Student: The target is the von Hippel-Lindau disease tumour suppressor beta domain-containing protein from Timema.

Target sequence: MAHNTHTPPKICSQNCDQRSYIRFCNTTERSVKVFWVNYEGKYVLYRVLPPCTHFDTDSFVTHPWVFVDAVTQERLVVNQEEVFYPQPMIMRSDNRTYRNCIFITLPLYSLKEIALQVVRNNIVRREGVYRLVHIEDVYRLEIPVVLQKELIAAIHKSAAVLATTET

Starting minibinder: MTPRQRSRRILANPHLYSRTAVNRARMILEEADPDDENGFIAPVRELPRDENGLTRDERFEAEARGERAR

This is the structural model for those sequences.
Amino acid sequence: MAHNTHTPPKICSQNCDQRSYIRFCNTTERSVKVFWVNYEGKYVLYRVLPPCTHFDTDSFVTHPWVFVDAVTQERLVVNQEEVFYPQPMIMRSDNRTYRNCIFITLPLYSLKEIALQVVRNNIVRREGVYRLVHIEDVYRLEIPVVLQKELIAAIHKSAAVLATTET
Amino acid sequence: MTPRQRSRRILANPHLYSRTAVNRARMILEEADPDDENGFIAPVRELPRDENGLTRDERFEAEARGERAR
Repeated sequence: MAHNTHTPPKICSQNCDQRSYIRFCNTTERSVKVFWVNYEGKYVLYRVLPPCTHFDTDSFVTHPWVFVDAVTQERLVVNQEEVFYPQPMIMRSDNRTYRNCIFITLPLYSLKEIALQVVRNNIVRREGVYRLVHIEDVYRLEIPVVLQKELIAAIHKSAAVLATTET
Repeated sequence: MTPRQRSRRILANPHLYSRTAVNRARMILEEADPDDENGFIAPVRELPRDENGLTRDERFEAEARGERAR
């Protein structure tokens, strides 16, 4: 079956059935916008988290969270996933509740993704103007068609992140 | 090797690791429960409350469910 062209499923908070106590830790040198995705799938800016700092929040298991570089608008990750879903709260034998420490990091790119980024950046530099939004420029590259398609997908992914982070 | 053990190794030779790895290691050793060798938990402390007695989470939940619109 090859008709997987539908709009991706919309993520949203579902319920408040299971509590999750979280400490979001920004391990990066970037300022990070921390978004809660509400019951309507809207991104709600909780705060901008400075480099090497943390903040605590009381959330729920079904509530998605997304992290965006405040300057570049690139998506950041937790355990290499762009959408974080909280885990149930932790209780230990001392009858105390504990927060899950969640580490926000820069994404690790595969070698192919890095190669595609290098190609994309070379297009921009040669032209002296930003042209990566022009799909026809990709087709003019002398690279295999499979890489052309993957570069187009990477361009669209970057544009989608910028669209979802507008307040 | 546990996350705390790895973190101690990283901080013993921070120049061999990325800035992000060093920052994560510091946060594990400073922010997480020292009794948890995995470094993934911290004790719950009461979150700050505003003048109405609400935490930030409680305010956002109320706004999301329309309680302020009632």

All structures and binding outcomes here are computational predictions, not measurements. Is there any binding benefit from the binder mutations Asp57→Phe and Glu61→Asp?

Tutor: Yes, a predicted benefit, and this variant becomes the current lead. Binder Asp57 sits near the like charge of target Asp58. Phenylalanine removes that pairing and reaches target Trp36, Phe60, His63 and Trp65, an aromatic patch that probably suits a ring. The shorter binder Asp61 keeps the hydrogen bond to target Tyr39. The two mutations' contributions can't be separated.

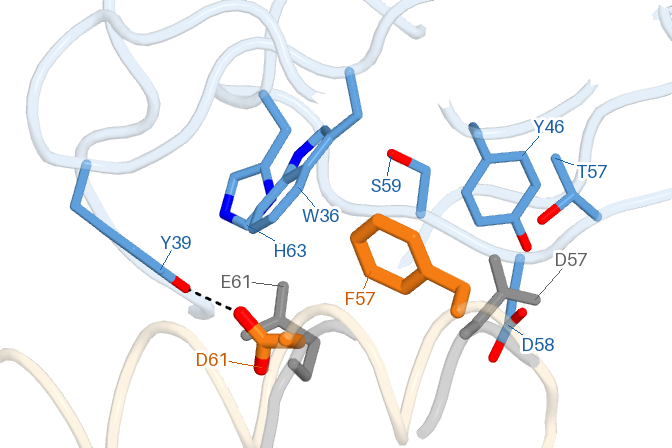
Asp57→Phe and Glu61→Asp near target Trp36, Tyr39 and Asp58, with old side chains gray, new ones orange and target residues blue. Dashes in these pictures mark polar contacts in a single prediction; the text counts only contacts that most of the models share.

Student: Should Met27→Phe, Glu31→Leu and Phe60→Leu together be considered a gain-of-binding variant?

Tutor: No, it is predicted to lose binding. Binder position 27 loses touch with target Asn26, and position 31 gives up its salt bridge to target Arg23, while position 60 keeps its partners. Binder Asn23 also loses its hydrogen bond to target Thr27, suggesting that the binder's second helix sits less well.

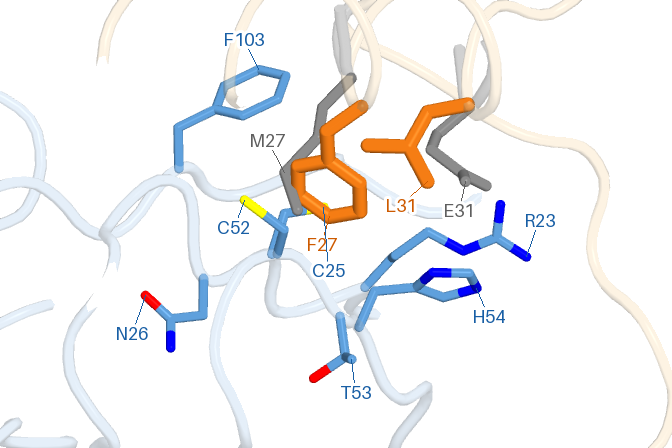
Met27→Phe and Glu31→Leu beside target Arg23, Cys25 and His54.

Student: Up, down, or flat: binding after Arg45→Gln?

Tutor: About flat in the prediction, so the lead stays. This binder loop residue bonds to target Arg99 through its backbone, which glutamine can do too.

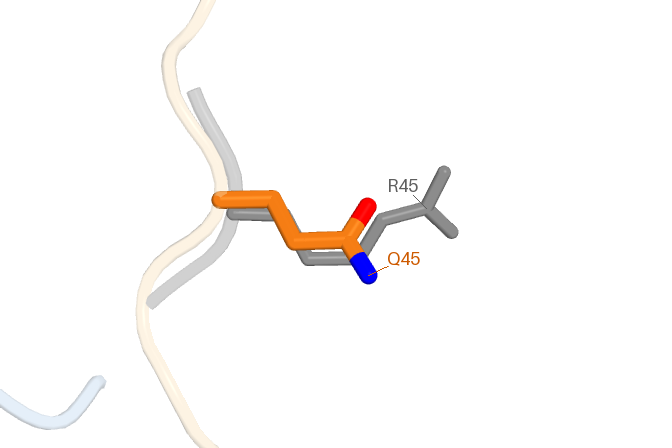
Arg45→Gln, with no target residue near enough to draw.

Student: Does Glu31→Leu alone hurt or help binding?

Tutor: It helps greatly in the model, giving a new lead. The salt bridge to target Arg23 goes, but the backbone hydrogen bond to it remains, as does packing against target His54. Leucine may fit this spot better than a carboxylate, which is costly to shield from water. The earlier loss therefore probably involved its companion mutations.

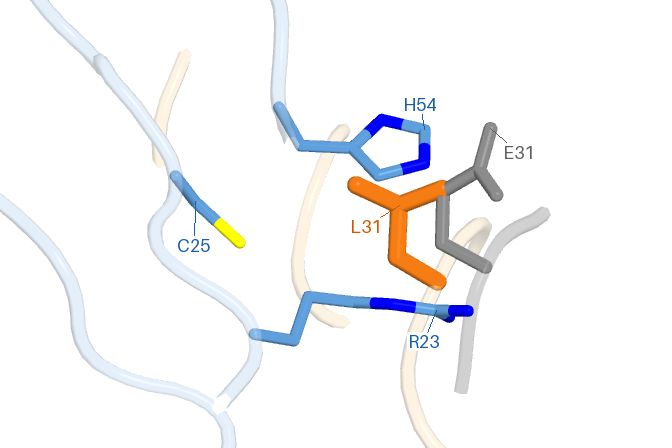
Glu31→Leu beside target Arg23, Cys25 and His54.

Student: Any binding benefit from Leu47→Glu with Asn52→Ser?

Tutor: No predicted benefit and no harm, so neither is kept. Binder position 47 trades packing against target Asp56 and Asp58 for a salt bridge with target Arg99, perhaps an even exchange. Binder position 52 makes no lasting contact either way.

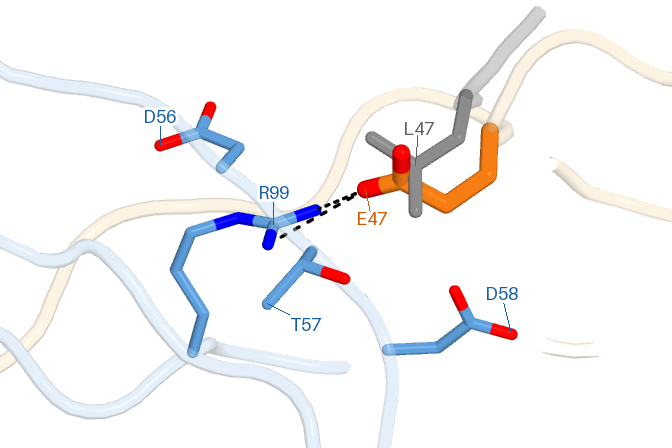
Leu47→Glu near target Asp56, Thr57, Asp58 and Arg99.

Student: Is Asp33→Ser, Gly39→Ala and Asp61→Ala a gain-of-binding combination?

Tutor: No, computed binding falls. Removing the binder's two carboxylates costs a salt bridge from position 33 to target Arg92 and a hydrogen bond from position 61 to target Tyr39. Binder position 39 also loses its faint contact with target Phe103. Any of these could contribute.

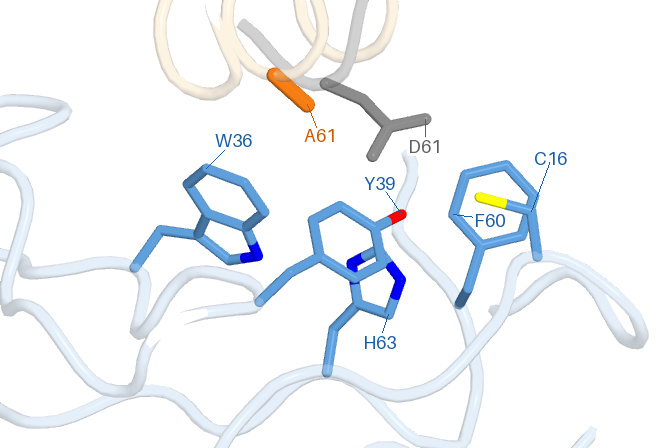
Asp61→Ala near target Trp36 and Tyr39.

Student: Is binding up, down, or flat after Ile41→Gln and Phe60→Tyr?

Tutor: Far down in the prediction, with no reliable placement of the binder. In the lead, binder Ile41 rests against target Arg92 and Tyr98, and binder Phe60 against target Trp36, Val44 and Tyr46. Added polarity may suit these sites poorly, but there are no trustworthy new contacts to check.

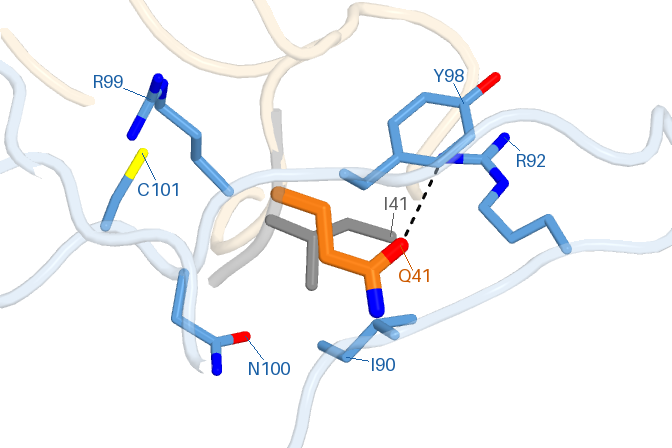
Ile41→Gln near target Ile90, Arg92 and Tyr98.

Student: Do Phe40→Leu and Pro43→Leu hurt or help?

Tutor: They hurt modelled binding badly, and the docking becomes uncertain. In the lead, binder Phe40 pairs its backbone with target Cys101, and binder Pro43 lies against target Tyr98. Proline's rigidity may hold the short binder strand in shape, though this pair doesn't isolate it.

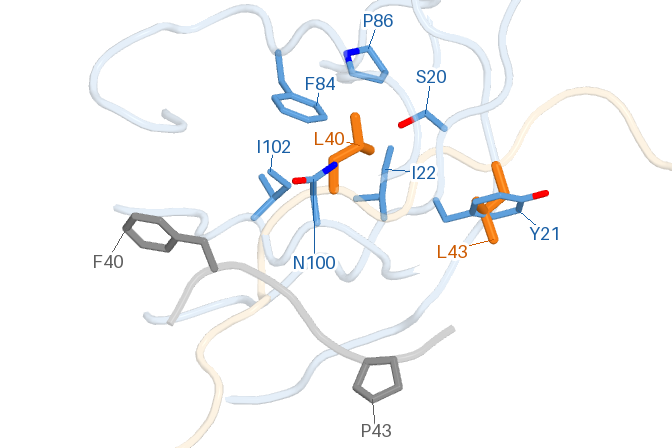
Phe40→Leu and Pro43→Leu, with the variant laid onto the earlier design's pose, near target Tyr21, Phe84 and Asn100.

Student: Any benefit from Leu31→Lys with Arg45→Leu?

Tutor: None. It's a large predicted liability, leaving no dependable binding pose. Lysine would put a positive charge near target Arg23, where binder Leu31 makes a backbone hydrogen bond. Binder position 45, which bonds to target Arg99, tolerates glutamine, but leucine may behave differently.

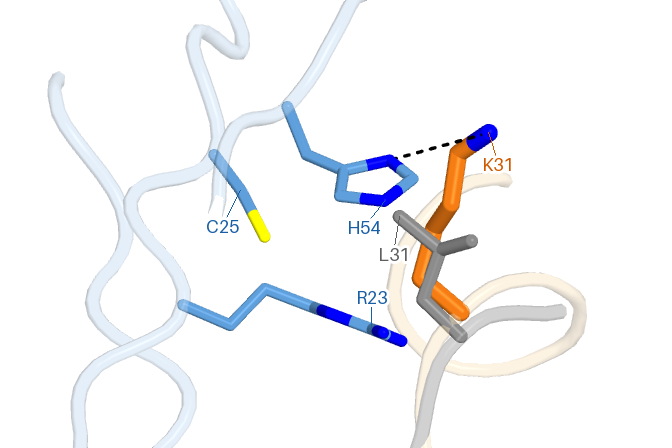
Leu31→Lys beside target Arg23 and His54.

Student: Does the variant with Ala21→Ser, Leu47→Arg and Phe60→Leu gain binding?

Tutor: No, it is expected to lose a great deal. Binder Leu47 lies against target Asp56, Thr57 and Asp58, whereas arginine only grazes the surface. Binder Arg45 and Thr55 also lose hydrogen bonds, suggesting a displaced loop. Binder Leu60 keeps target Trp36 but leaves Val44 and Tyr46, and binder position 21 has no stable contact before or after.

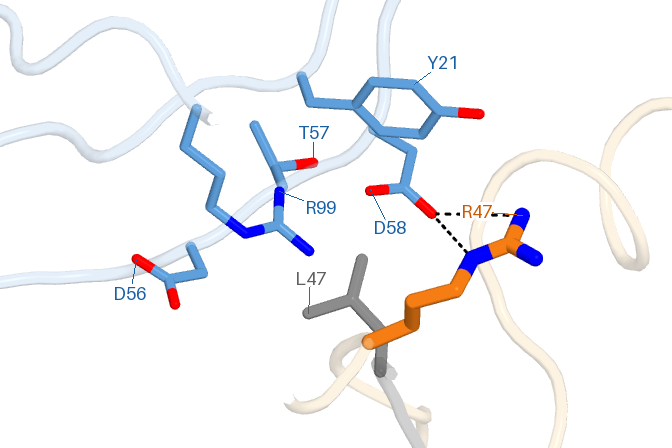
Leu47→Arg near target Tyr21, Asp58 and Arg99.

Student: Up, down, or flat after Leu47→Gly and Phe57→Val?

Tutor: Predicted binding is sharply down. Glycine has no side chain to replace leucine's packing, and valine no longer reaches target Trp36, Tyr46, His63 or Trp65. Both mutations probably leave space unfilled.

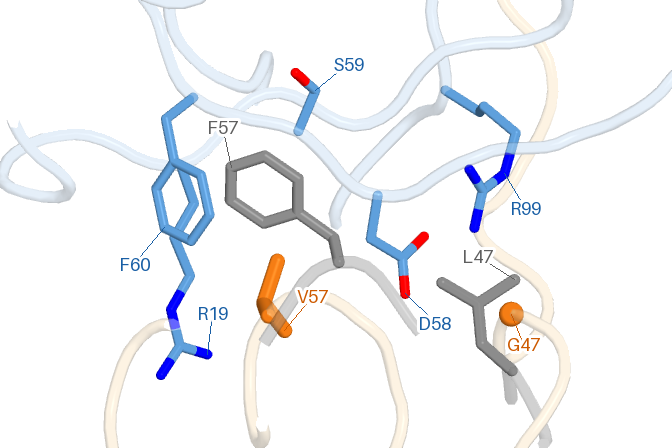
Phe57→Val and Leu47→Gly, with the old binder laid onto the new pose, near target Arg19, Asp58 and Phe60.

Student: Say whether Arg24→Ile hurts or helps.

Tutor: It hurts, by the prediction. Binder Arg24 touches both Thr27 and Phe103 on the target, while isoleucine touches only Thr27. Arginine's long, flexible chain seems useful here for its reach.

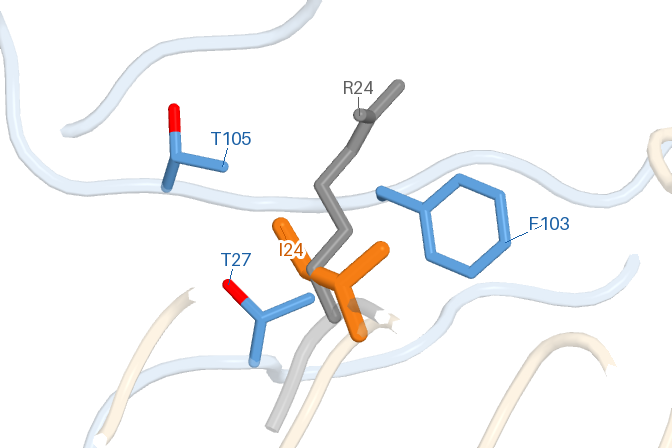
Arg24→Ile near target Thr27, Phe103 and Thr105.

Student: Any binding benefit from Phe40→Ala with Phe60→Leu?

Tutor: Yes, a predicted benefit, and both join the current lead. Binder Ala40 keeps the backbone bond to target Cys101, which needs no ring. Binder Leu60 still meets target Trp36, Val44 and Tyr46, and binder Asp61 gains contact with the target's Phe60. These small changes don't clearly explain the gain.

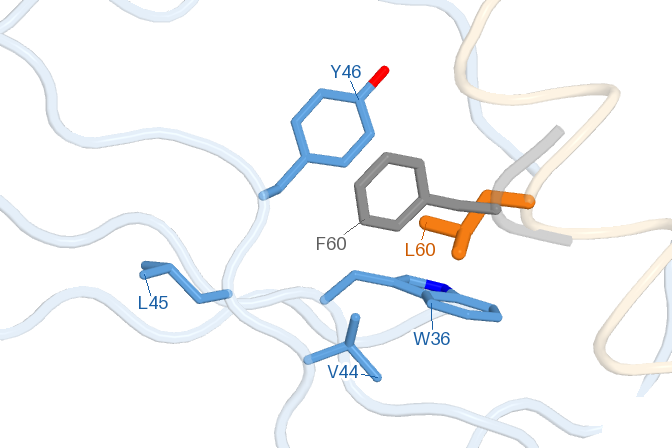
Phe60→Leu beside target Trp36, Val44 and Tyr46.

Student: Should Leu31→Ile, Asp33→Thr and Pro43→Ala count as a gain-of-binding variant?

Tutor: No, modelled binding drops steeply, and no convincing complex emerges. In the lead, binder Leu31 meets target His54, binder Asp33 brushes target Arg92 and Tyr98, and binder Pro43 rests on that tyrosine. Losing the proline again accompanies an uncertain pose, although beta-branched isoleucine could also disturb the helix.

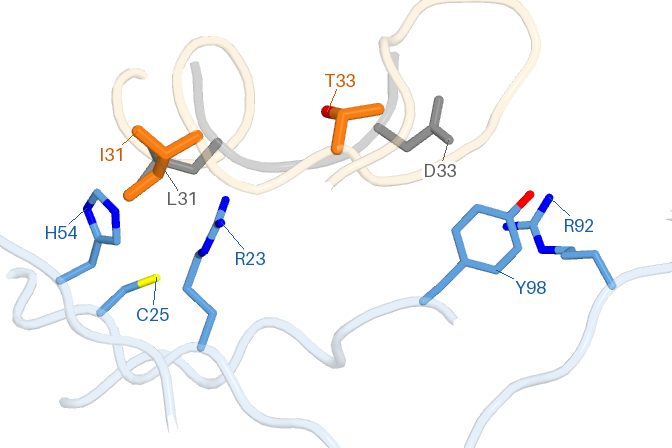
Leu31→Ile and Asp33→Thr near target His54, Arg92 and Tyr98.

Student: Up, down, or flat: binding after Ile41→Trp, Arg56→Asp and Gly66→Ala?

Tutor: Up in the prediction, and all three are carried forward. Tryptophan's broad ring keeps target Arg92 and Tyr98 and adds Ile90, Arg99 and Asn100, while binder Asp36 gains a salt bridge to target Arg92. That plausibly outweighs the hydrogen bond lost between binder position 56 and target Tyr46, though no mutation is isolated. Binder position 66 still has no regular partner.

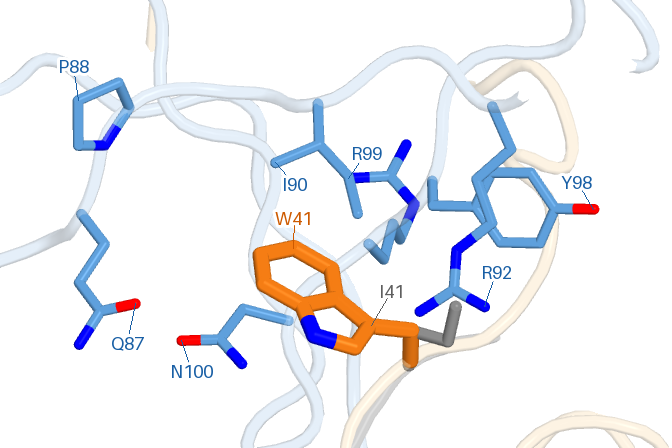
Ile41→Trp among target Ile90, Arg92, Tyr98 and Asn100.

Student: Do Ile28→Tyr and Ala42→Val hurt or help?

Tutor: They hurt computed binding severely. Binder Tyr28 still meets target Phe103, and binder Val42 keeps the backbone pairing with target Arg99 while adding contact with Cys101. However, binder Leu31 loses its bond to target Arg23. The extra bulk may shift the binder, but the contacts hardly explain so large a loss.

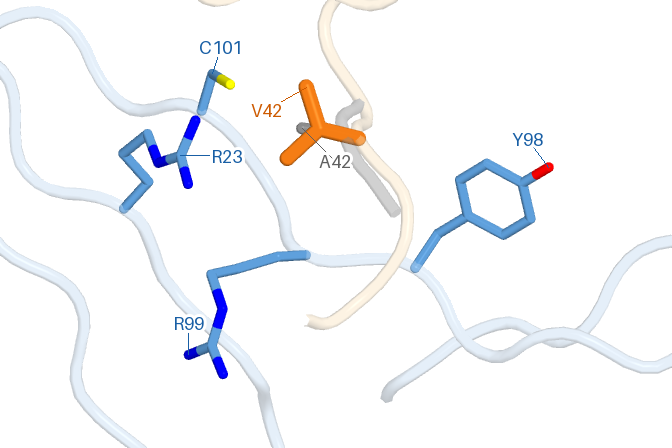
Ala42→Val near target Arg23, Arg99 and Cys101.

Student: Any benefit from Met27→Ile with Arg65→Val?

Tutor: None. It's a predicted liability. Binder position 27 gains target Phe103 but loses Asn26, Cys52 and Thr53, and binder position 65 keeps target Tyr39 but loses Cys16. Short, branched side chains probably lack the reach of the originals.

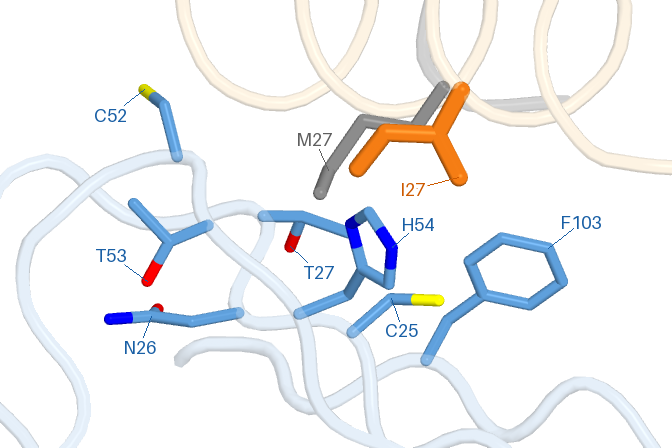
Met27→Ile near target Cys25, Cys52, Thr53 and Phe103.

Student: Is Asn23→Leu, Ala40→Val and Leu47→Phe a gain-of-binding variant?

Tutor: No, predicted binding is far weaker. Leucine cannot make binder Asn23's hydrogen bonds to target Glu29 and the backbone of Thr27, a likely cost. Binder Val40 keeps its backbone bonds, binder Phe47 swaps target Arg99 for Tyr21, and binder Asp36 loses its salt bridge, so the cause may be shared.

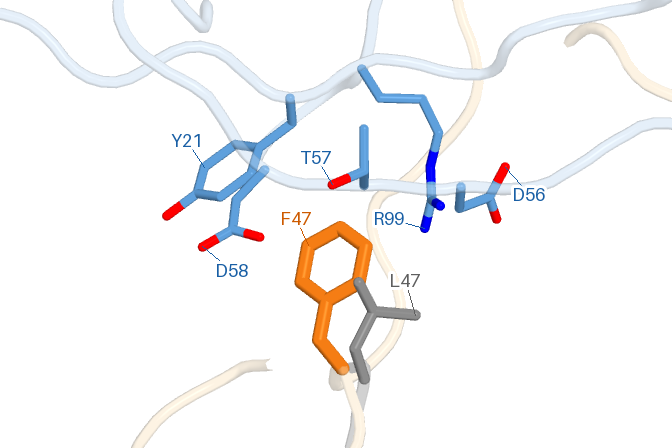
Leu47→Phe near target Tyr21, Asp56 and Arg99.

Student: Which design comes out best overall?

Tutor: The lead carrying Glu31→Leu, Phe40→Ala, Ile41→Trp, Arg56→Asp, Asp57→Phe, Phe60→Leu, Glu61→Asp and Gly66→Ala. It is predicted to bind far better than the starting design, with a confidently modelled interface.

Final sequence: MTPRQRSRRILANPHLYSRTAVNRARMILELADPDDENGAWAPVRELPRDENGLTDFERLDAEARAERAR

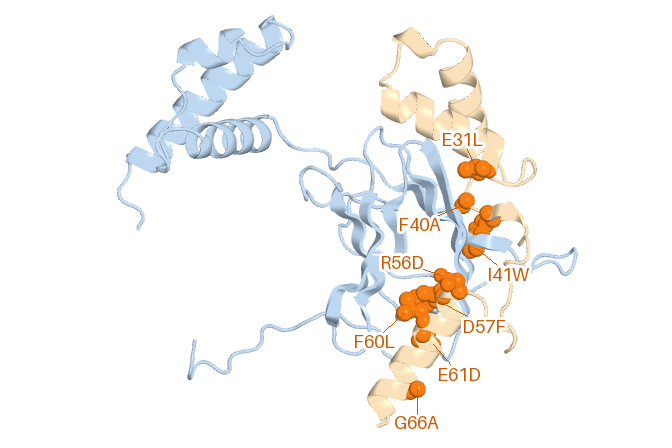
The final complex, with the target pale blue, the binder pale orange and side chains that differ from the start as orange spheres.

Student: What does this target want from a binder?

Tutor: The predictions favor close packing in three regions. On the binder's second helix, they favor leucine over glutamate at 31, the clearest single gain, along with long side chains at Arg24 and Met27 and hydrogen bonding from Asn23.

Along binder positions 40 to 44, they favor backbone pairing with target Thr97, Arg99 and Cys101, using small alanines at binder positions 40 and 42, a broad tryptophan at 41 and proline at 43. Binder position 47 accepts leucine or glutamate.

On the third helix, they favor binder Phe57 in the target's aromatic patch, binder Leu60 against target Trp36 and Tyr46, and binder Asp61 bonding to target Tyr39.

They argue against shortening binder residues 24 or 57, replacing Pro43, putting lysine at 31, enlarging 28 and 42 together, or removing the polar groups at 23 and 61. Apart from position 24, those cautions come from combined mutations, so the blame on any one residue remains an inference.